# Minibinder design review: Ferrimonas PilZ

The target is the type IV pilus assembly protein PilZ from Ferrimonas.

Target sequence: MSETDPGLFSVESDFEALLDPIDEAQLWLSESALTDAMPKAFALMAQVTDLESHCLPLLKGLEKHAKALAEYLSLQSQKIDLVLQQQLAQDPNAHYRARGLRFGGSGVTLQVDRPLAVGQALALRLFLPHAQVAVFAHGEVSQVSANDQGQQIEVAFTAIRESDQDRLVRASLQIQQRLLRERAERRRAGEL

Starting minibinder sequence: SRREREFEELLESLREIRRELIEEERRVSPDDEDIKEAIRAFIELVEKTIELIEFLLEEAERS

Predicted complex (target, then binder):
């Protein structure tokens, strides 16, 4: 994988992450090897996510038959979030729980309450409910900054499924577009 | 347990949606193969989601 460009796009967003240290030899995996390394629940979830990506565009073409499908999608979103939160709550063995601050296609910015060093290799489980994306990746700590809540870290992805990276890029751009609209609306209201 | 009951309720809902999708696919005219294929894609999605939930339920029972 090419070197990380620190100027690559990311967006502010509140999310959750679980982090587990890994051997440096596991940083640069093929997509196949990454899939073999992920927990089975995440592998199944990745398959569900892939199928959703195929199915959602079809909904517009099925308007006459979409009532059951629309109900399914609404039910699925709510119940999948519940299942994922329950799975997250059941992993007492995660080494670090982190609050997500920013994400993009190339990495994340996280708040942790215990120190990590630049160069630390990590397995990442990312839960982005506002983007309806759950992602497994490997990454390396590229920057650390101490603060009053512990450390803020930047983690550059070193192995991530192409479809998951595409989802992160699309979600980050959608969030940024919404934030820019909200700023413009506040400016117009303030002119009165 | 409460968690197991929640998983079982989710499975029941997904199985009901699966049945509804299968019935809808049968109602679609044989001439509308694109619509039938789209419904079949959603059936596959529901089936994979059921598989995930069943795996999580099985995992909870082992702990």
């Amino acid at each position: 994988m090419s070197e990380t460009d620190p100027g690559l796009f990311s967006v502010e967003s509140d999310f959750e992450a679980l982090l587990d240290p890994i051997d440096e030899a596991q940083l640069w995996l093929s997509e196949s090897a990454l899939t073999d390394a992920m927990p089975k629940a995440f592998a199944l979830m990745a398959q569900v996510t892939d199928l959703e990506s195929h199915c959602l565009p079809l909904l517009k073409g099925l308007e006459k038959h979409a009532k059951a499908l629309a109900e399914y999608l609404s039910l699925q979103s709510q119940k999948i979030d519940l299942v994922l939160q329950q799975q997250l709550a059941q992993d007492p063995n995660a080494h670090y729980r982190a609050r997500g601050l920013r994400f993009g296609g190339s990495g994340v910015t996280l708040q942790v309450d215990r120190p990590l060093a630049v160069g630390q290799a990590l397995a990442l489980r990312l839960f982005l409910p506002h983007a309806q994306v759950a992602v497994f990746a490997h990454g390396e700590v590229s920057q650390v900054s101490a603060n009053d809540q512990g450390q803020q870290i930047e983690v550059a992805f070193t192995a991530i499924r192409e479809s998951d990276q595409d989802r992160l890029v699309r979600a980050s751009l959608q969030i940024q577009q919404r934030l820019l609209r909200e700023r413009a609306e506040r400016r117009r209201a303030g002119e009165l | 347990s409460r968690r197991e009951r929640e998983f079982e309720e989710l499975l029941e809902s997904l199985r009901e949606i699966r049945r509804e999708l299968i019935e809808e696919e049968r109602r679609v005219s044989p001439d509308d193969e694109d619509i039938k294929e789209a419904i079949r894609a959603f059936i596959e999605l529901v089936e994979k989601t059921i598989e995930l939930i069943e795996f999580l339920l099985e995992e909870a029972e082992r702990s």

Every structure here is a prediction, and every binding outcome is inferred from those structures rather than measured.

## The H65 edge and the L44 patch

The first variant makes two changes in helix 2 of the starting binder, I35F and T49F. I35 rests against the target's H65, while T49 only grazes the target's V48. The predicted verdict is strongly destabilizing for binding, and the starting design remains the running best. The variant cannot be placed on the target with confidence, so there are no new contacts to read. One or both rings may be too bulky for the space, but their effects cannot be separated.

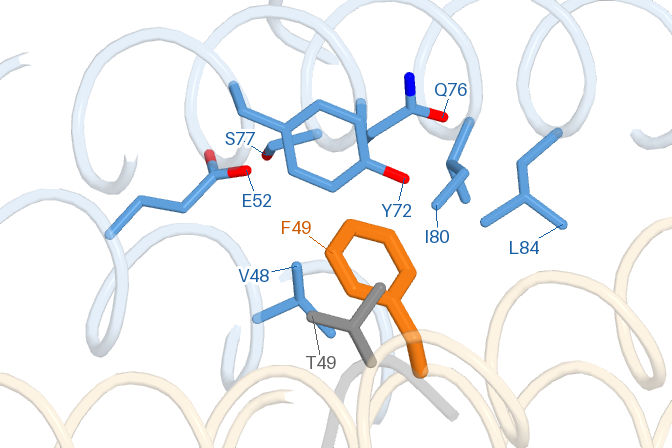
Binder change T49F, with the old side chain in gray, the new one in orange, and target residues including V48, Y72 and I80 in blue. Only one of the repeated predictions is pictured each time, with dashes for its possible hydrogen bonds; some don't hold up in repeat predictions, and the text doesn't count them.

The next variant pairs E24T in helix 1 with F55E in helix 2. The binder's E24 lies against the target's H65 and hydrogen-bonds to it, and F55 covers the target's K40, A41 and L44. Relative to the running best, the pair makes the predicted interaction weaker. T24 only brushes the target's L69, and the binder's V28 also leaves H65. E55 keeps the ring's neighbors and adds a salt bridge to K40. That bridge apparently cannot make up for the lost hold on H65, the lost aromatic surface, or both.

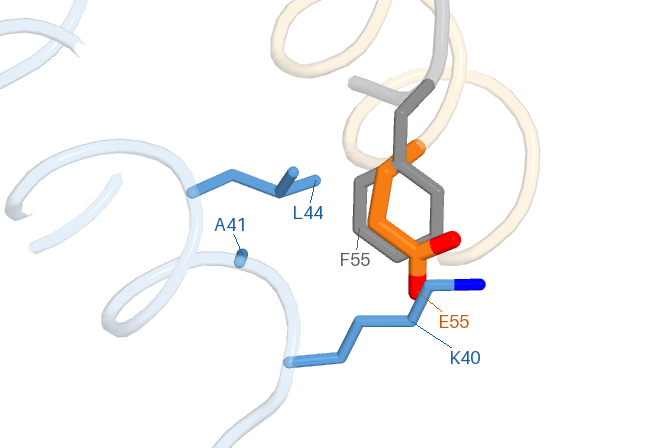
Binder change F55E beside the target's K40, A41 and L44.

E24Y and I35T together replace binder residues that both touch the target's H65, one from each helix. Predicted affinity shows a steep decline from the running best. Y24 makes only glancing contact with the target's H65 and A66, as does T35 with its L62. The binder's V28 loses H65, its F42 gains the target's A70, and its D32 comes near the like-charged target residue E63. A loosened grip around H65 is a plausible cause, perhaps worsened by repulsion.

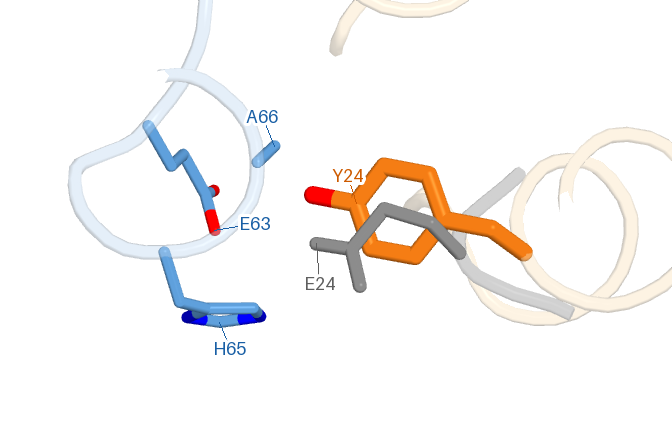
Binder change E24Y with the target's E63, H65 and A66.

L52I alters a helix 2 leucine that sits among the target's A41, L44 and M45. The variant is predicted to be a far poorer binder than the running best, and no reliable bound arrangement emerges. Isoleucine is as large as leucine and similarly hydrophobic, but it branches closer to the backbone and is less favorable in a helix. The result suggests that this site depends on side-chain shape as well as nonpolar character.

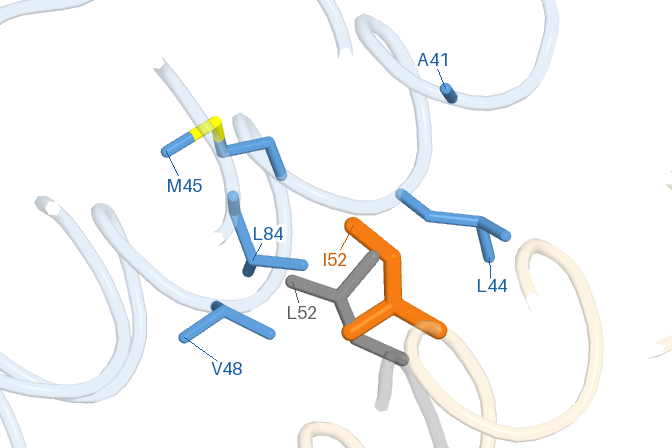
Binder change L52I among the target's A41, L44, M45, V48 and L84.

E51K reverses the charge of the neighboring binder residue, which leans on the target's L44. The change sharply weakens predicted binding. K51 scarcely reaches L44, although that alone seems too little to explain so large a drop. The glutamate's charge may matter, perhaps through longer-range attraction to a target helix that carries K40, but no salt bridge supports the idea.

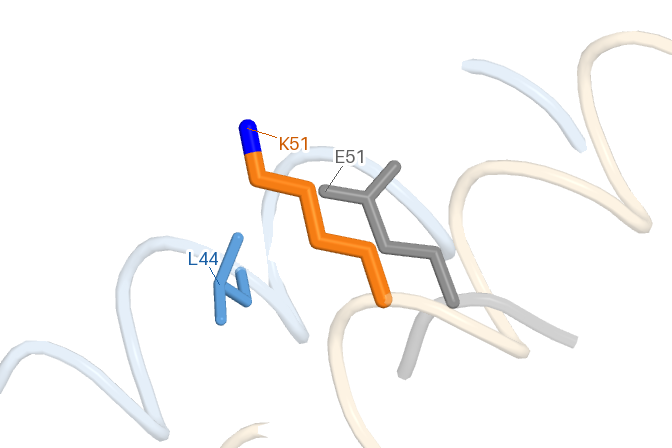
Binder change E51K next to the target's L44.

## Helix 1 opposite the target's H65 to Y72

E20Q and L21V change adjacent binder residues. E20 has no consistent partner on the target, whereas L21 contacts the target's L69. The pair is computed to be strongly destabilizing for binding. Neither new residue holds a contact, and the binder's E24 and V28 both come away from the target's H65, breaking the hydrogen bond made by E24. On helix 2, E37 and A41 pick up the target's L58 and C55, respectively. The shorter valine may leave this end of helix 1 unsupported, though a contribution from E20Q cannot be excluded.

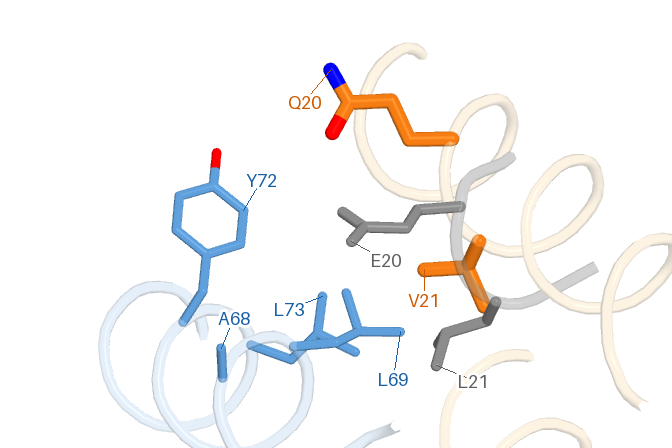
Binder changes L21V and E20Q opposite the target's A68, L69, Y72 and L73.

Another helix 1 variant combines L14I, at a position with no lasting target contact, with E24P, at the hydrogen-bond partner of the target's H65. Relative to the running best, the modelled interaction is much weaker. I14 reaches the target's I80 and the binder's A41 meets the target's C55, but P24 has no steady partner. The binder's I17, L21 and V28 lose the target's Y72, L69 and H65, respectively. Proline cannot donate a backbone hydrogen bond, so it may distort the helix besides removing the link to H65. Each replacement of E24 accompanies a predicted loss, though always alongside a second change.

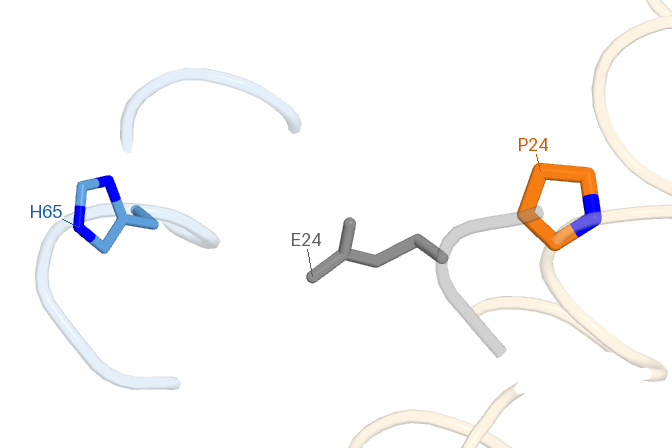
Binder change E24P beside the target's H65.

## Helix 2 along the target's L44 to C55

L45E puts a carboxylate in the middle of binder helix 2, where leucine nestles among the target's V48, L51, E52 and C55. Predicted affinity declines from the running best. E45 retains L51 and E52 but loses V48 and C55, and its charge lies close to that of E52. Elsewhere, the binder's I53 gains the target's L84, and its E24 no longer presses against the target's H65. Lost hydrophobic contact and repulsion between the glutamates are the likely costs.

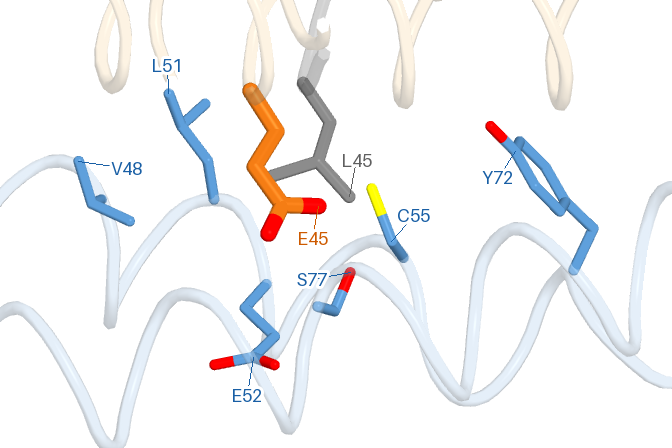
Binder change L45E with target residues including V48, L51, E52 and C55.

E44K and I50M also fall on helix 2. The binder's E44 lies against the target's L51, and I50 has no regular contact with the target. This variant is predicted to be a better binder than the running best, and both changes are carried forward. K44 only skims L51 and M50 finds no steady partner, so the contacts do not explain the gain. Lysine might suit the surroundings of the target's acidic E52, or either change might act within the binder, but neither can be credited alone.

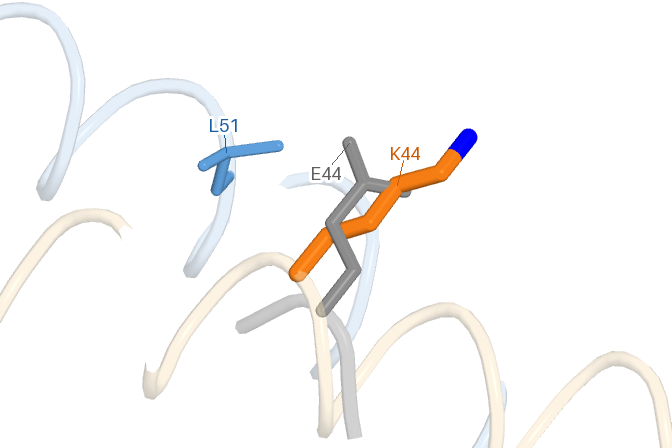
Binder change E44K next to the target's L51.

On this new running best, D32H is combined with E51K. D32 is a binder loop residue with no stable target contact, and E51 still touches the target's L44. The pair greatly weakens predicted binding and is not kept. The placement of the binder is too uncertain to give contacts. Since E51K alone produces a large predicted loss in the starting design, it could account for this one, leaving the effect of D32H unknown.

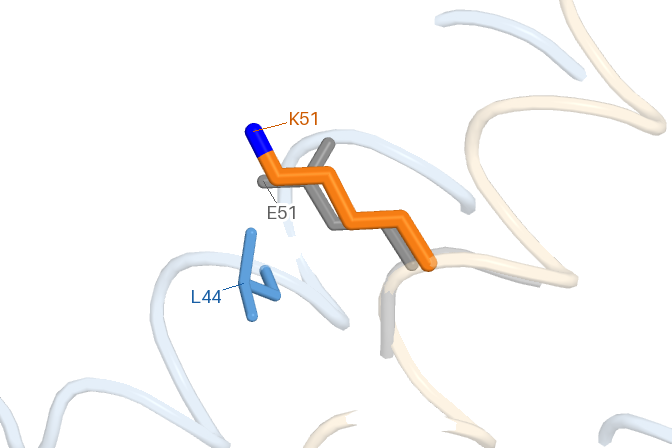
Binder change E51K, from the variant with D32H, beside the target's L44.

## Helix 1 along the target's E71 to L82

L10Y places a larger, aromatic side chain early in helix 1, where leucine makes only light contact with the target's I80 and V83. The predicted verdict is stabilizing for binding, and L10Y joins E44K and I50M in the running best. Y10 lies against the target's L75, Q78, K79 and L82 and hydrogen-bonds to the backbone of L75.

The binder also shifts on the target. Its F7, L14 and I17 gain the target's L82, Y72 and E71, respectively, while its R3 and F7 give up the target's Q87 and its L14 leaves the target's I80. Tyrosine probably suits this partly polar surface because the ring can cover leucines and the aliphatic parts of glutamine and lysine while the hydroxyl finds a backbone partner.

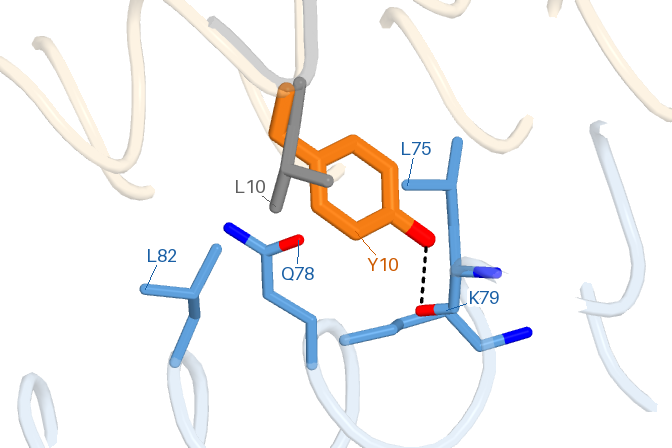
Binder change L10Y, with the old binder laid onto the new pose, beside the target's L75, Q78, K79 and L82.

One helical turn along, S13R lengthens a binder residue that just reaches the target's L75. Relative to the running best, the predicted interaction is neither stronger nor weaker, and serine stays. R13 forms a salt bridge with the target's E71 and makes fuller contact with L75. The cost of desolvating the charges and ordering a flexible side chain may cancel what these contacts offer.

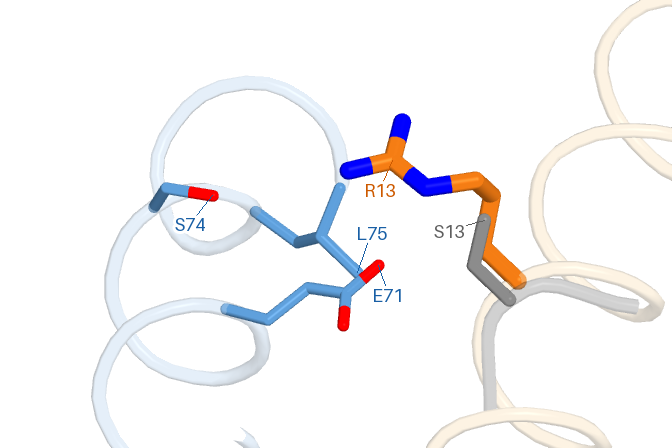
Binder change S13R with the target's E71, S74 and L75.

F7Y adds a hydroxyl to a binder ring that rests on the target's L82. Computed affinity shows no real departure from the running best, which keeps F7. Y7 preserves the contact and hydrogen-bonds to the backbone of L82, and the binder's S13 settles against the target's L75. The new hydrogen bond may merely replace one with water, giving little net benefit.

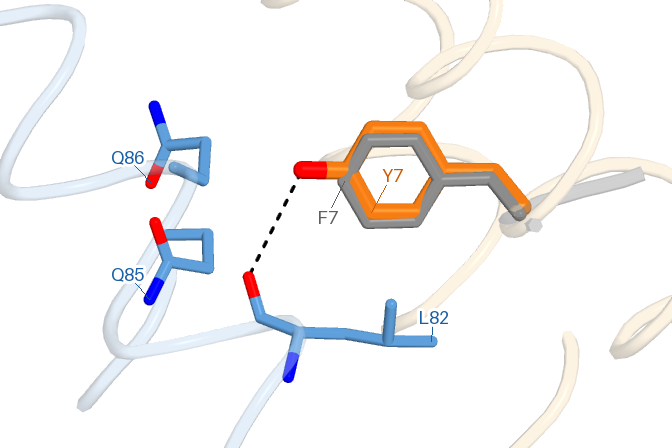
Binder change F7Y near the target's L82, Q85 and Q86.

## The end of helix 2, between the target's L44 and Q86

E51F swaps the binder glutamate that contacts the target's L44 for a hydrophobic ring. The variant is expected to be a far poorer binder than the running best. F51 still touches L44, but the binder's L52 loses the target's V83 and its L56 loses the target's L82. The ring may nudge this end of helix 2 away from those residues. With lysine and phenylalanine both disfavored, position 51 seems to need something of glutamate's charge or shape beyond simple contact with L44.

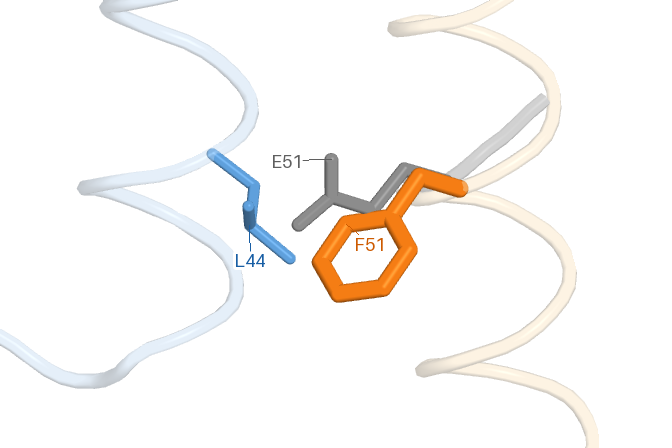
Binder change E51F beside the target's L44.

S13Y and L56Y introduce a tyrosine on each binder helix. S13 lightly touches the target's L75, and L56 fits against the target's L82, V83 and Q86. The pair severely weakens modelled binding and is dropped. Y13 meets the target's E71, while Y56 keeps L82 and Q86 but loses V83. The binder's Y10 also loses L82, and its L14 and I17 both leave the target's Y72. Added bulk at either site may pry helix 1 out of position. The tolerance of arginine at 13 makes L56Y the likelier cause, but no variant isolates it.

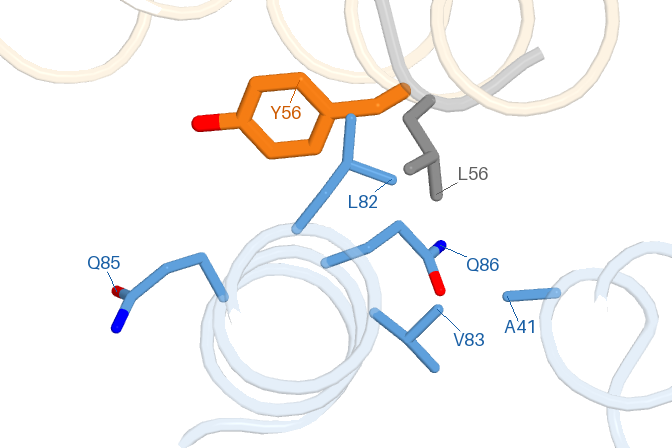
Binder change L56Y among the target's A41, L82, V83, Q85 and Q86.

## The periphery: binder positions 7 and 34

F7E replaces the binder phenylalanine on the target's L82 with an acidic side chain. The predicted verdict is neutral for binding, and the change is not adopted. E7 still contacts L82, presumably through its methylene groups. The binder's E6 comes near the like-charged target residue D81, and its L52 loses the target's A41 and M45. These contacts do not explain why the outcome holds level, but position 7 appears not to need a ring.

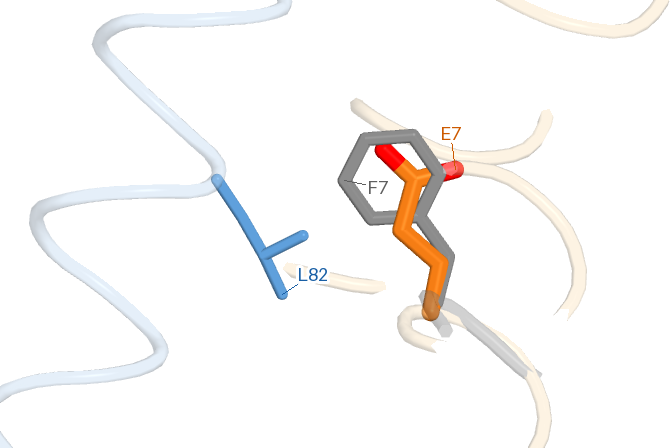
Binder change F7E next to the target's L82.

D34K reverses a charge at the start of binder helix 2, where aspartate has no persistent target contact. Relative to the running best, the predicted interaction is essentially unchanged, and D34 stays. K34 finds no steady partner either, which suggests that the position lies too far from the target for its charge to matter.

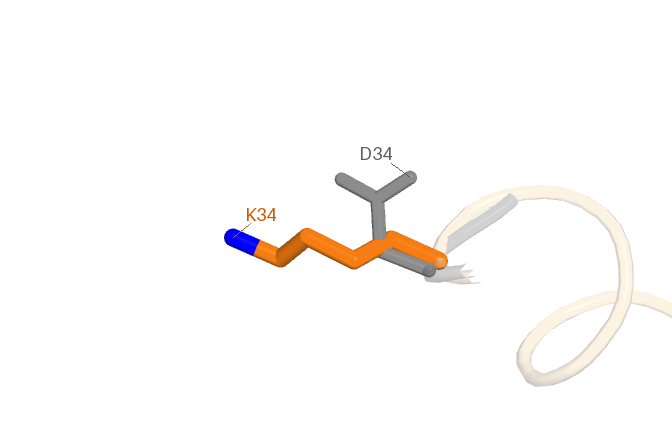
Binder change D34K, with no target residue close enough to be drawn.

F7Y and D34K are then combined, altering the binder ring on the target's L82 and the aspartate that lies clear of the interface. Predicted affinity is on par with the running best, and neither change is carried forward. Y7 rests on L82, this time without the backbone hydrogen bond, and K34 remains unengaged. The two individually neutral changes show no sign of cooperating, and the hydrogen bond from Y7 looks dispensable.

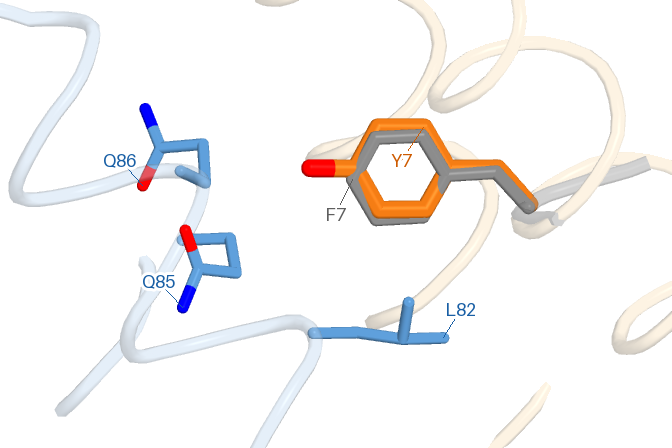
Binder change F7Y, from the variant with D34K, near the target's L82, Q85 and Q86.

## The interface as a whole

The best design overall carries L10Y, E44K and I50M. It is predicted to bind far better than the starting design, and its interface is modelled with confidence.

Final minibinder sequence: SRREREFEEYLESLREIRRELIEEERRVSPDDEDIKEAIRAFIKLVEKTMELIEFLLEEAERS

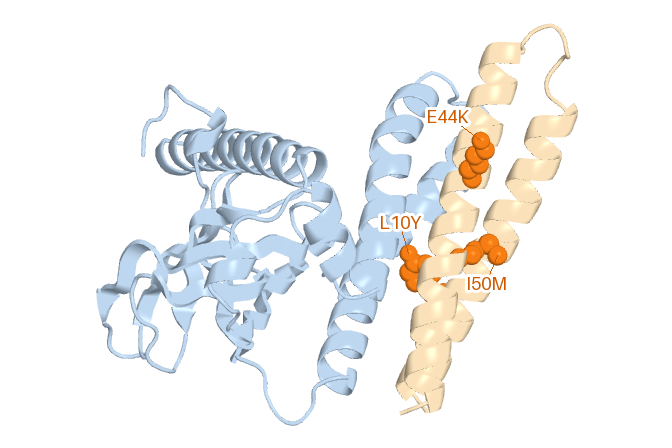
The whole final complex, with the target in pale blue, the binder in pale orange, and the side chains that differ from the start as orange spheres.

The predictions favor a binder that lays a closely fitted hydrophobic stripe along the target's helices. On binder helix 2, F42, L45, L52, F55 and L56 form that stripe, with hydrogen bonds from K48 to the target's Q47 and from T49 to the target's Y72. Single changes support leucine over glutamate at 45, leucine over isoleucine at 52, and glutamate over lysine or phenylalanine at 51. The case for keeping I35, T49, F55 and L56 is less direct, because it rests on paired changes. K44 and M50 are favored as a pair, for reasons the contacts leave open.

On binder helix 1, the clearest preference is for tyrosine at 10, where it combines a backbone hydrogen bond with broad contact from the target's L75 to L82. The binder's L14 and I17 supply nonpolar contact with the target's Y72, and paired changes argue for retaining L21 and the E24 hydrogen bond to the target's H65.

Binder positions 7 and 34 accept the replacements tried, and 13 accepts arginine, but an extra hydrogen bond at 7 or salt bridge at 13 brings no predicted gain. The predictions argue against an acid facing the target's E52, altered branching at binder position 52 and replacement of the binder's E51. More tentatively, they also disfavor proline within helix 1, loosening the contacts around the target's H65, and large rings in place of the binder's I35, T49 or L56.